Designing a nanobody against a transthyretin/hydroxyisourate hydrolase domain

The target, a transthyretin/hydroxyisourate hydrolase domain-containing protein from Pseudomonadota: MKSISSHVLDGVRGSDAIGLRVSAYRLAATGEKSKIVEVQTDRSGRLTIEVDPCDDDSETRYEFVFHSREYFAEHALDGLKSPIHETVIRLDLSEVETCCHVPIIMSPHTYSTWWSSSDR

The starting nanobody, numbered sequentially along its chain: QVQLVESGGGLVQAGGSLRLSCAASGYTSGLKFRGWFRQAPGKEREGVAAMNLKFGLKLYADSVKGRFTISRDKGKNTVYLQMDSLKPEDTATYYCAATDSYDFWNRVKHWGQGTQVTVSS

Modelled complex:
């Protein structure tokens, strides 16, 4: 099992982004894209899932879709519409031994993300 | 028609362990997740753990992370919840649940009848 986690920050309010919908997909080497889960960020703006890589190969990818416009609209923080509808992060987990932490700070017009091998 | 039957509940002392089982029968094709909810007296039902049936992806509530483990036996069409380091606040009726949605926490389609877990101090 490999653990994938995130901490989503609301760059407009300077707070945790609570209740943000995130969809995850597995991309096979064949080009097949399969939805695997949908979750919301918790009361701390966090999510964690554990994936089983037993059928993965070196070309398998995981894709996380953060539904940012939906979040900002639900919180009346989308005063000027942005073409950024959602933020998508595609991960190659083959180099990850156990943990991949991918925090994100987002606003309607920009976002920043990074990764680490330990949860912060 | 999907039928879910829980077993393995009981009384255990704090710090102890229990393993719950949920056997499924009927038309189980099309189910995407199976997992567990719980409800303590006077409280709302809350999600505990879930497992994607195709990819083995697992979800846990924060309150049980590191203590509970969801797993399955494909040959028996059975999902398990291993509960370790039990606390009195884990006392609840535990319900097996299944869905054909990718959003297990919010779109449960089938429920079991529940099994009681009591953790004494």

None of these binders has been made or tested, so every structure and binding effect here is a prediction.

Is a candidate with isoleucine in place of Phe55 and phenylalanine in place of Tyr102 an upgrade over the starting nanobody? No, it is a large predicted downgrade. Phe55, in CDR2, lies against the target's Arg26, Ser34 and Ile36. Tyr102, in CDR3, covers the target's Lys35, Ile36 and Val37 and makes a backbone hydrogen bond with Glu38. The candidate cannot be placed reliably, and the effects of losing a ring and a hydroxyl cannot be separated.

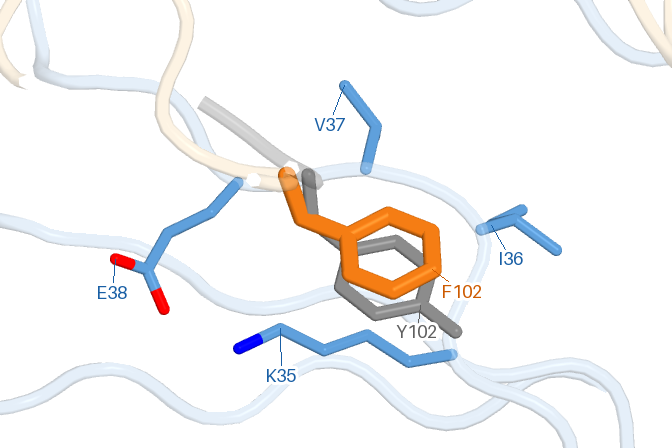
Phenylalanine in place of Tyr102 beside target residues Lys35 to Glu38, with the old side chain gray, the new one orange and the target blue. Dashes in these pictures mark polar contacts in a single prediction; a bond that most other predictions lack is treated as absent in the text.

How would asparagine in place of Gly56 and phenylalanine in place of Leu57 change engagement with the target? Predicted engagement weakens greatly. In CDR2, Gly56 grazes the target's Met1, Glu50 and Asp52, while Leu57 rests on Ile36, Val37 and Ile49. Both replacements add bulk, which may crowd the interface, but no dependable bound structure emerges.

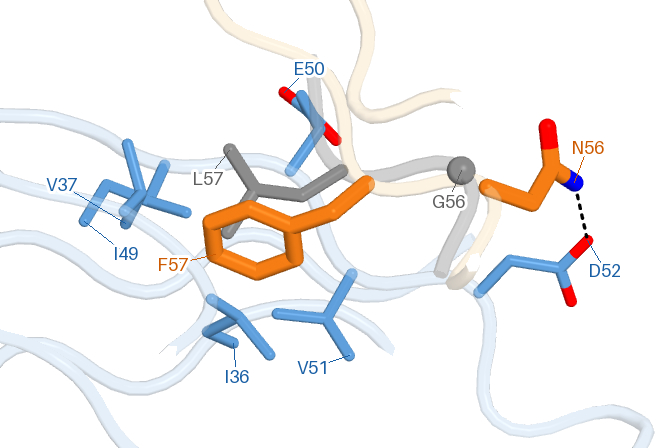
Phenylalanine in place of Leu57 and asparagine in place of Gly56, near target residues Ile36, Val37 and Ile49 to Asp52.

How does glycine in place of Leu59 alter the way the binder recognises the target? Modelled recognition becomes far worse. This CDR2 leucine sits on a hydrophobic patch formed by the target's Val37, Val39 and Ile49. Glycine has no side chain to cover it and makes the backbone more flexible, which may explain why the binder finds no convincing position.

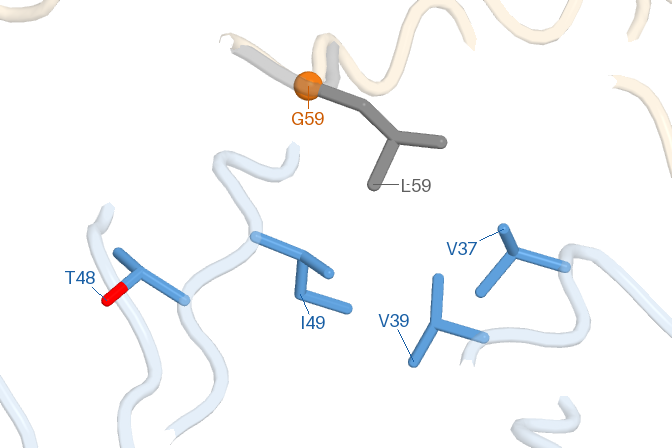
Glycine in place of Leu59, laid onto the earlier design's pose beside target residues Val37, Val39, Thr48 and Ile49.

Would the binder bind better or worse with arginine in place of both Lys54 and Lys58? Better, by prediction. In CDR2, Lys54 has no lasting contact, whereas Arg54 forms a salt bridge with the target's Glu32. Arg58 retains the lysine's contact with the target's Met1 and backbone hydrogen bond with Glu50. Arginine's longer reach plausibly helps, though neither mutation is tried alone. Both are carried forward.

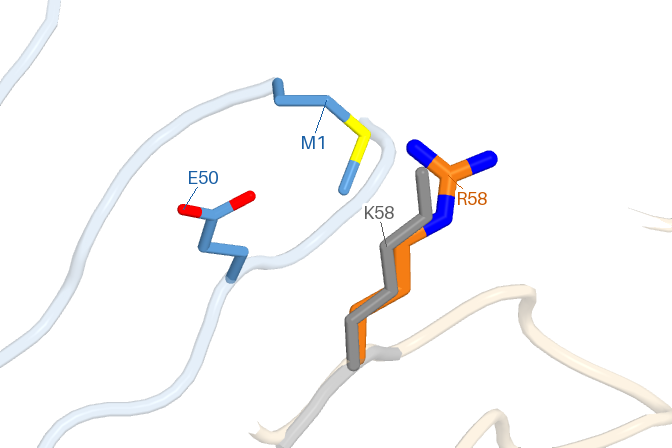
Arginine in place of Lys58, with target residues Met1 and Glu50.

Does glycine in place of Phe55, with asparagine in place of Tyr102, sacrifice binding strength? Yes, much predicted strength is lost against the best design so far. Both aromatic rings flanking the target's Ile36 disappear, and the complex cannot be modelled with confidence. The smaller residues probably cover too little of that strand.

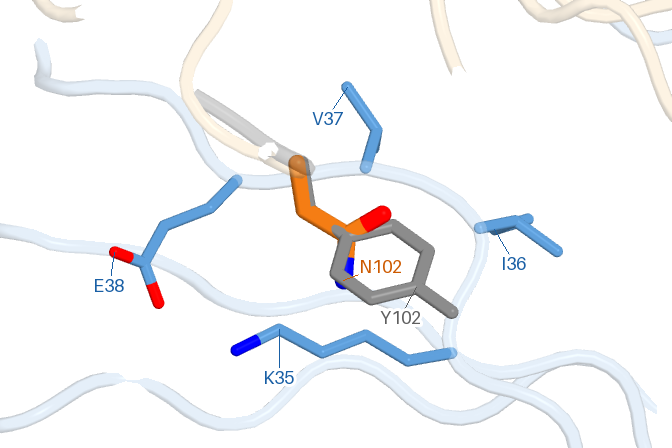
Asparagine in place of Tyr102, laid onto the earlier design's pose beside target residues Lys35 to Glu38.

Is alanine in place of Leu57, with arginine in place of Asn106, an upgrade over the best design so far? Yes, a large predicted upgrade. Ala57 gives up leucine's packing and only brushes the target's Ile36 and Glu50. In CDR3, Arg106 lies against the target's Gln40, which asparagine hardly reached. The arginine may help, or the alanine may let CDR2 settle more comfortably. Both are kept.

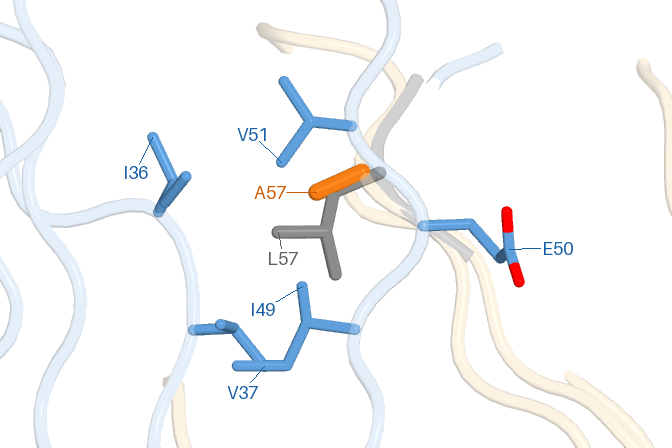
Alanine in place of Leu57, with target residues Ile36, Val37 and Ile49 to Val51.

How would methionine in place of Phe33 change engagement? It strengthens predicted engagement. In CDR1, Phe33 by now touches the target's Ile36 and Val37. Methionine touches only Val37, but the binder's Asn52 and Ala57 gain packing against Ile36. Replacing a rigid ring with a flexible chain seems to let these neighbours close in. Met33 is carried forward.

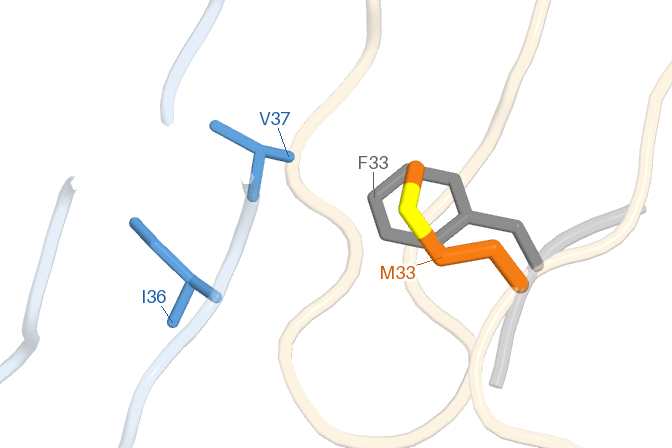
Methionine in place of Phe33, with target residues Ile36 and Val37.

How does serine in place of both Asp103 and Arg106 alter recognition? Predicted recognition is essentially unchanged. Ser103, in CDR3, replaces a negative charge near the target's Glu38 with a hydrogen bond to it. Ser106 loses the packing and hydrogen bond that arginine now has with the target's Gln40. Gain and loss may cancel, and the best design so far stands.

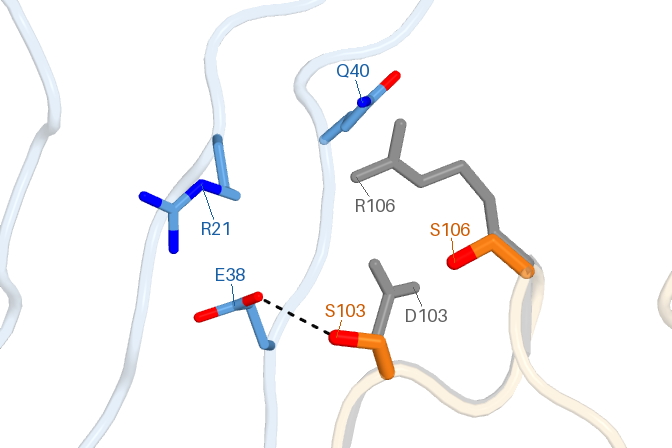
Serine in place of Asp103 and Arg106, with target residues Arg21, Glu38 and Gln40.

Would the binder bind better or worse with tyrosine in place of Phe55 and arginine in place of Tyr102? Far worse, the prediction says. One mutation adds a hydroxyl to the ring resting on the target's Arg26, Ser34 and Ile36, and the other brings positive charge near its Lys35. Either could be unwelcome, but there is no trustworthy bound structure to consult.

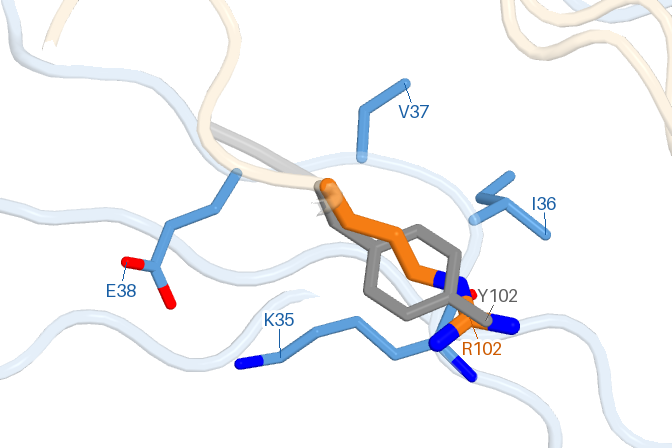
Arginine in place of Tyr102, with target residues Lys35 to Glu38.

Does methionine in place of Leu59, with isoleucine in place of Arg106, sacrifice binding strength? Yes, predicted strength falls. Met59 still touches the target's Val37 and Val39 but misses Ile49, suggesting that branched leucine fits the patch better. Ile106 also loses hold of the target's Gln40, so either mutation could be responsible.

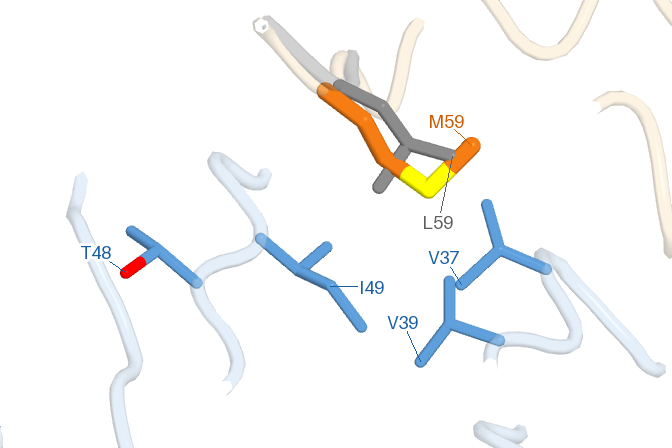
Methionine in place of Leu59, with target residues Val37, Val39, Thr48 and Ile49.

Is tyrosine in place of Arg58, with arginine in place of Tyr102, an upgrade? No, it is a large predicted downgrade. Tyr58 adds packing on the target's Glu50 but forfeits the salt bridge Arg58 now makes with Asp52. Arg102 keeps tyrosine's contacts and adds a hydrogen bond to the target's Lys35 backbone. Elsewhere, the binder's Gly56 gains a backbone hydrogen bond with the target's Asp52, and Arg106 a salt bridge with Glu38. However, the binder's Asn52, Arg54 and Leu59 lose, respectively, packing on the target's Ile36, the Glu32 salt bridge and packing on Ile49. The losses apparently outweigh the gains.

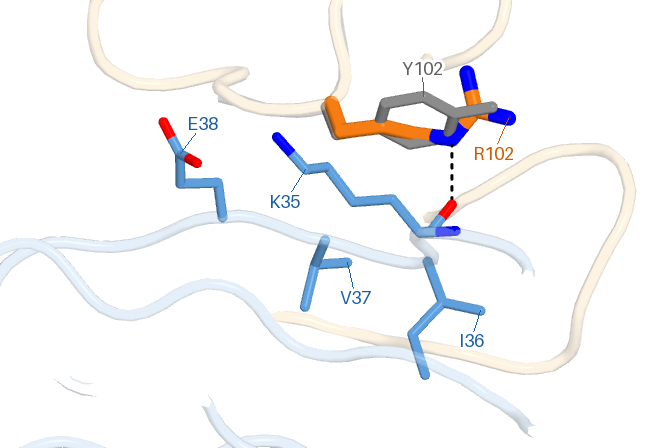
Arginine in place of Tyr102, alongside target residues Lys35 to Glu38.

How would valine in place of Phe55 change engagement? Predicted engagement weakens. Valine reaches the target's Ile36 but not Arg26 or Ser34. The binder's Arg54 also loses its salt bridge with the target's Glu32, although Gly56 gains a backbone hydrogen bond with Asp52. This lone mutation suggests that the ring's breadth matters as well as its hydrophobicity.

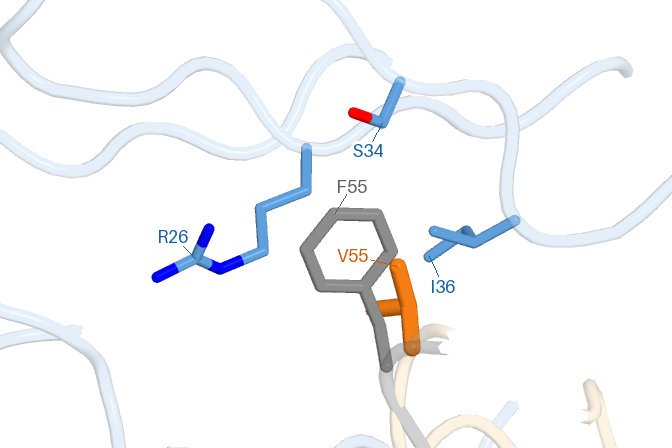
Valine in place of Phe55, with target residues Arg26, Ser34 and Ile36.

How does asparagine in place of Leu59, with lysine in place of Arg106, alter recognition? Modelled recognition worsens greatly. Lys106 preserves arginine's contacts with the target's Gln40. Asn59 keeps the target's Val39 and hydrogen-bonds to the Thr48 backbone, but leaves Val37 and Ile49. The binder's Met33 and Tyr60 also lose their packing on the target's Val37 and Glu50, respectively. A polar amide on the hydrophobic patch is the likelier cause.

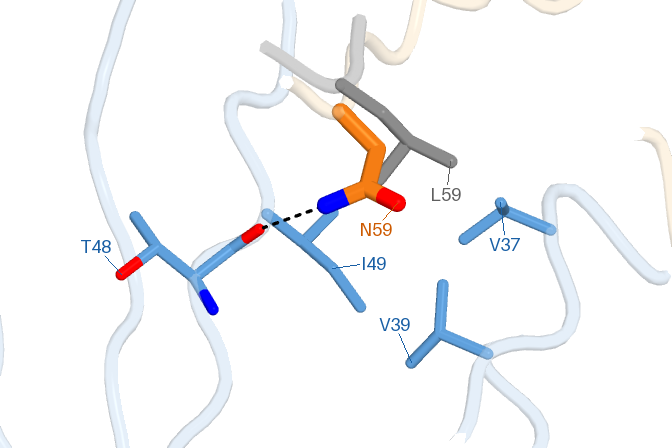
Asparagine in place of Leu59, with target residues Val37, Val39, Thr48 and Ile49.

Would the binder bind better or worse with tryptophan in place of Tyr102 and glycine in place of Arg106? Worse, according to the prediction. Trp102 keeps tyrosine's contacts and adds a hydrogen bond to the target's Lys35 backbone, while Gly106 loses the target's Gln40. That loss may be the cost, though a poorer fit of the larger ring cannot be excluded.

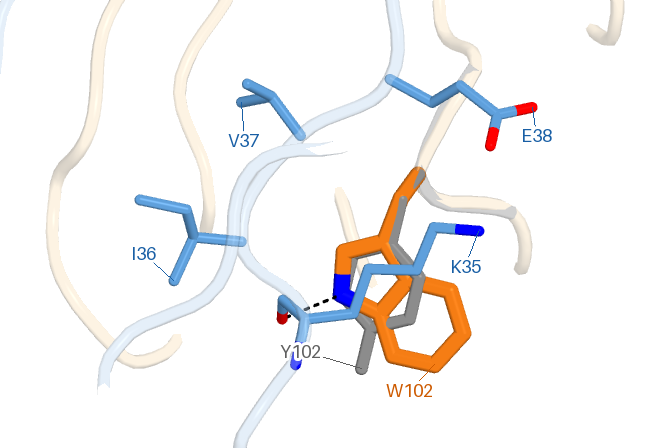
Tryptophan in place of Tyr102, with target residues Lys35 to Glu38.

Does phenylalanine in place of Met33, with asparagine in place of Arg106, sacrifice binding strength? Yes, expected strength drops with these two starting residues restored. Phe33 regains the target's Ile36, but the binder's Asn52 and Ala57 lose their packing on it, again suggesting that the ring obstructs them. Asn106 scarcely reaches the target's Gln40.

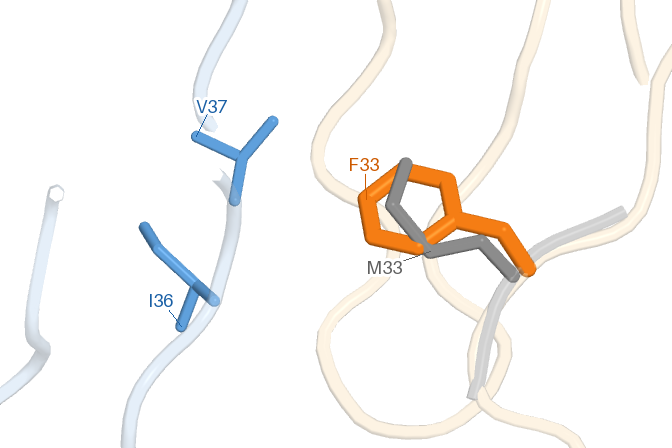
Phenylalanine in place of Met33, with target residues Ile36 and Val37.

Is leucine in place of both Tyr102 and Arg106 an upgrade? No, it is a predicted downgrade. Leu102 keeps tyrosine's contacts, perhaps covering them less fully. Leu106 touches the target's Gln40 but cannot hydrogen-bond to its side chain, and the binder's Asn52 loses packing on the target's Ile36. Each may contribute.

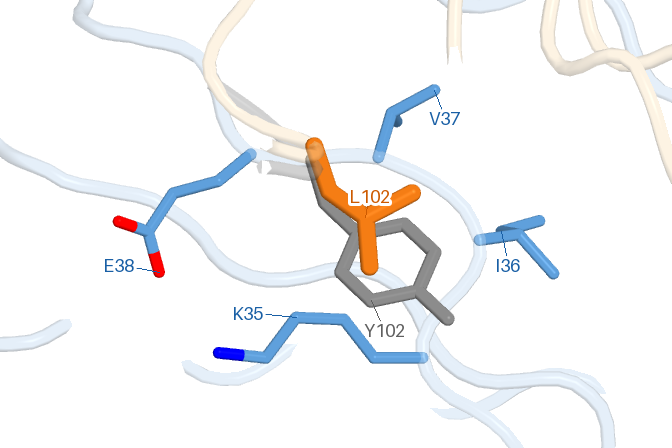
Leucine in place of Tyr102, with target residues Lys35 to Glu38.

The best design overall carries Met33, Arg54, Ala57, Arg58 and Arg106. It has a confidently modelled interface and is predicted to bind far better than the starting nanobody.

Its sequence: QVQLVESGGGLVQAGGSLRLSCAASGYTSGLKMRGWFRQAPGKEREGVAAMNLRFGARLYADSVKGRFTISRDKGKNTVYLQMDSLKPEDTATYYCAATDSYDFWRRVKHWGQGTQVTVSS

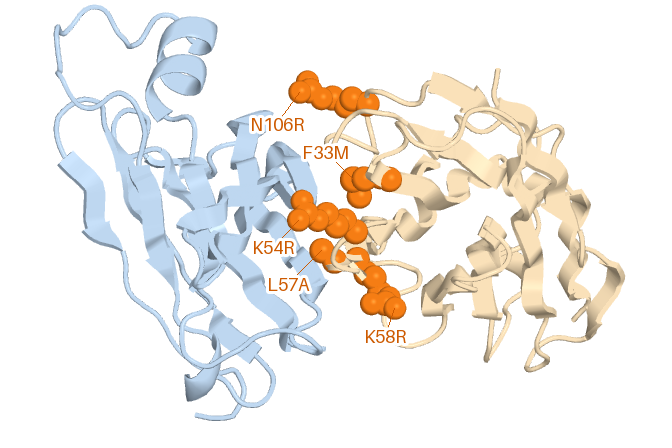
The final complex, with the target pale blue, the binder pale orange and side chains that differ from the start as orange spheres.

The predictions favor a binder that covers the target's exposed hydrophobic strand residues. Leu59 suits the target's Val37, Val39 and Ile49, and Phe55 spans its Arg26, Ser34 and Ile36. Tyr102 lies along the target's Lys35 to Val37, although it is never changed alone. Flexible Met33 and small Ala57 appear to allow a close fit around the target's Ile36.

Around this core, the predictions favor long, positive side chains, though none is tested singly: Arg54 for the target's Glu32, Arg58 for its Asp52 and Arg106 for its Gln40. The favored design also keeps backbone hydrogen bonds from binder positions 58 and 102 to the target's Glu50 and Glu38. They argue against shrinking position 55, putting glycine or a polar residue at 59, or restoring the ring at 33, and they caution against added bulk at 56 and 57 or arginine at 102. An extra hydrogen bond does not appear to repay lost hydrophobic packing.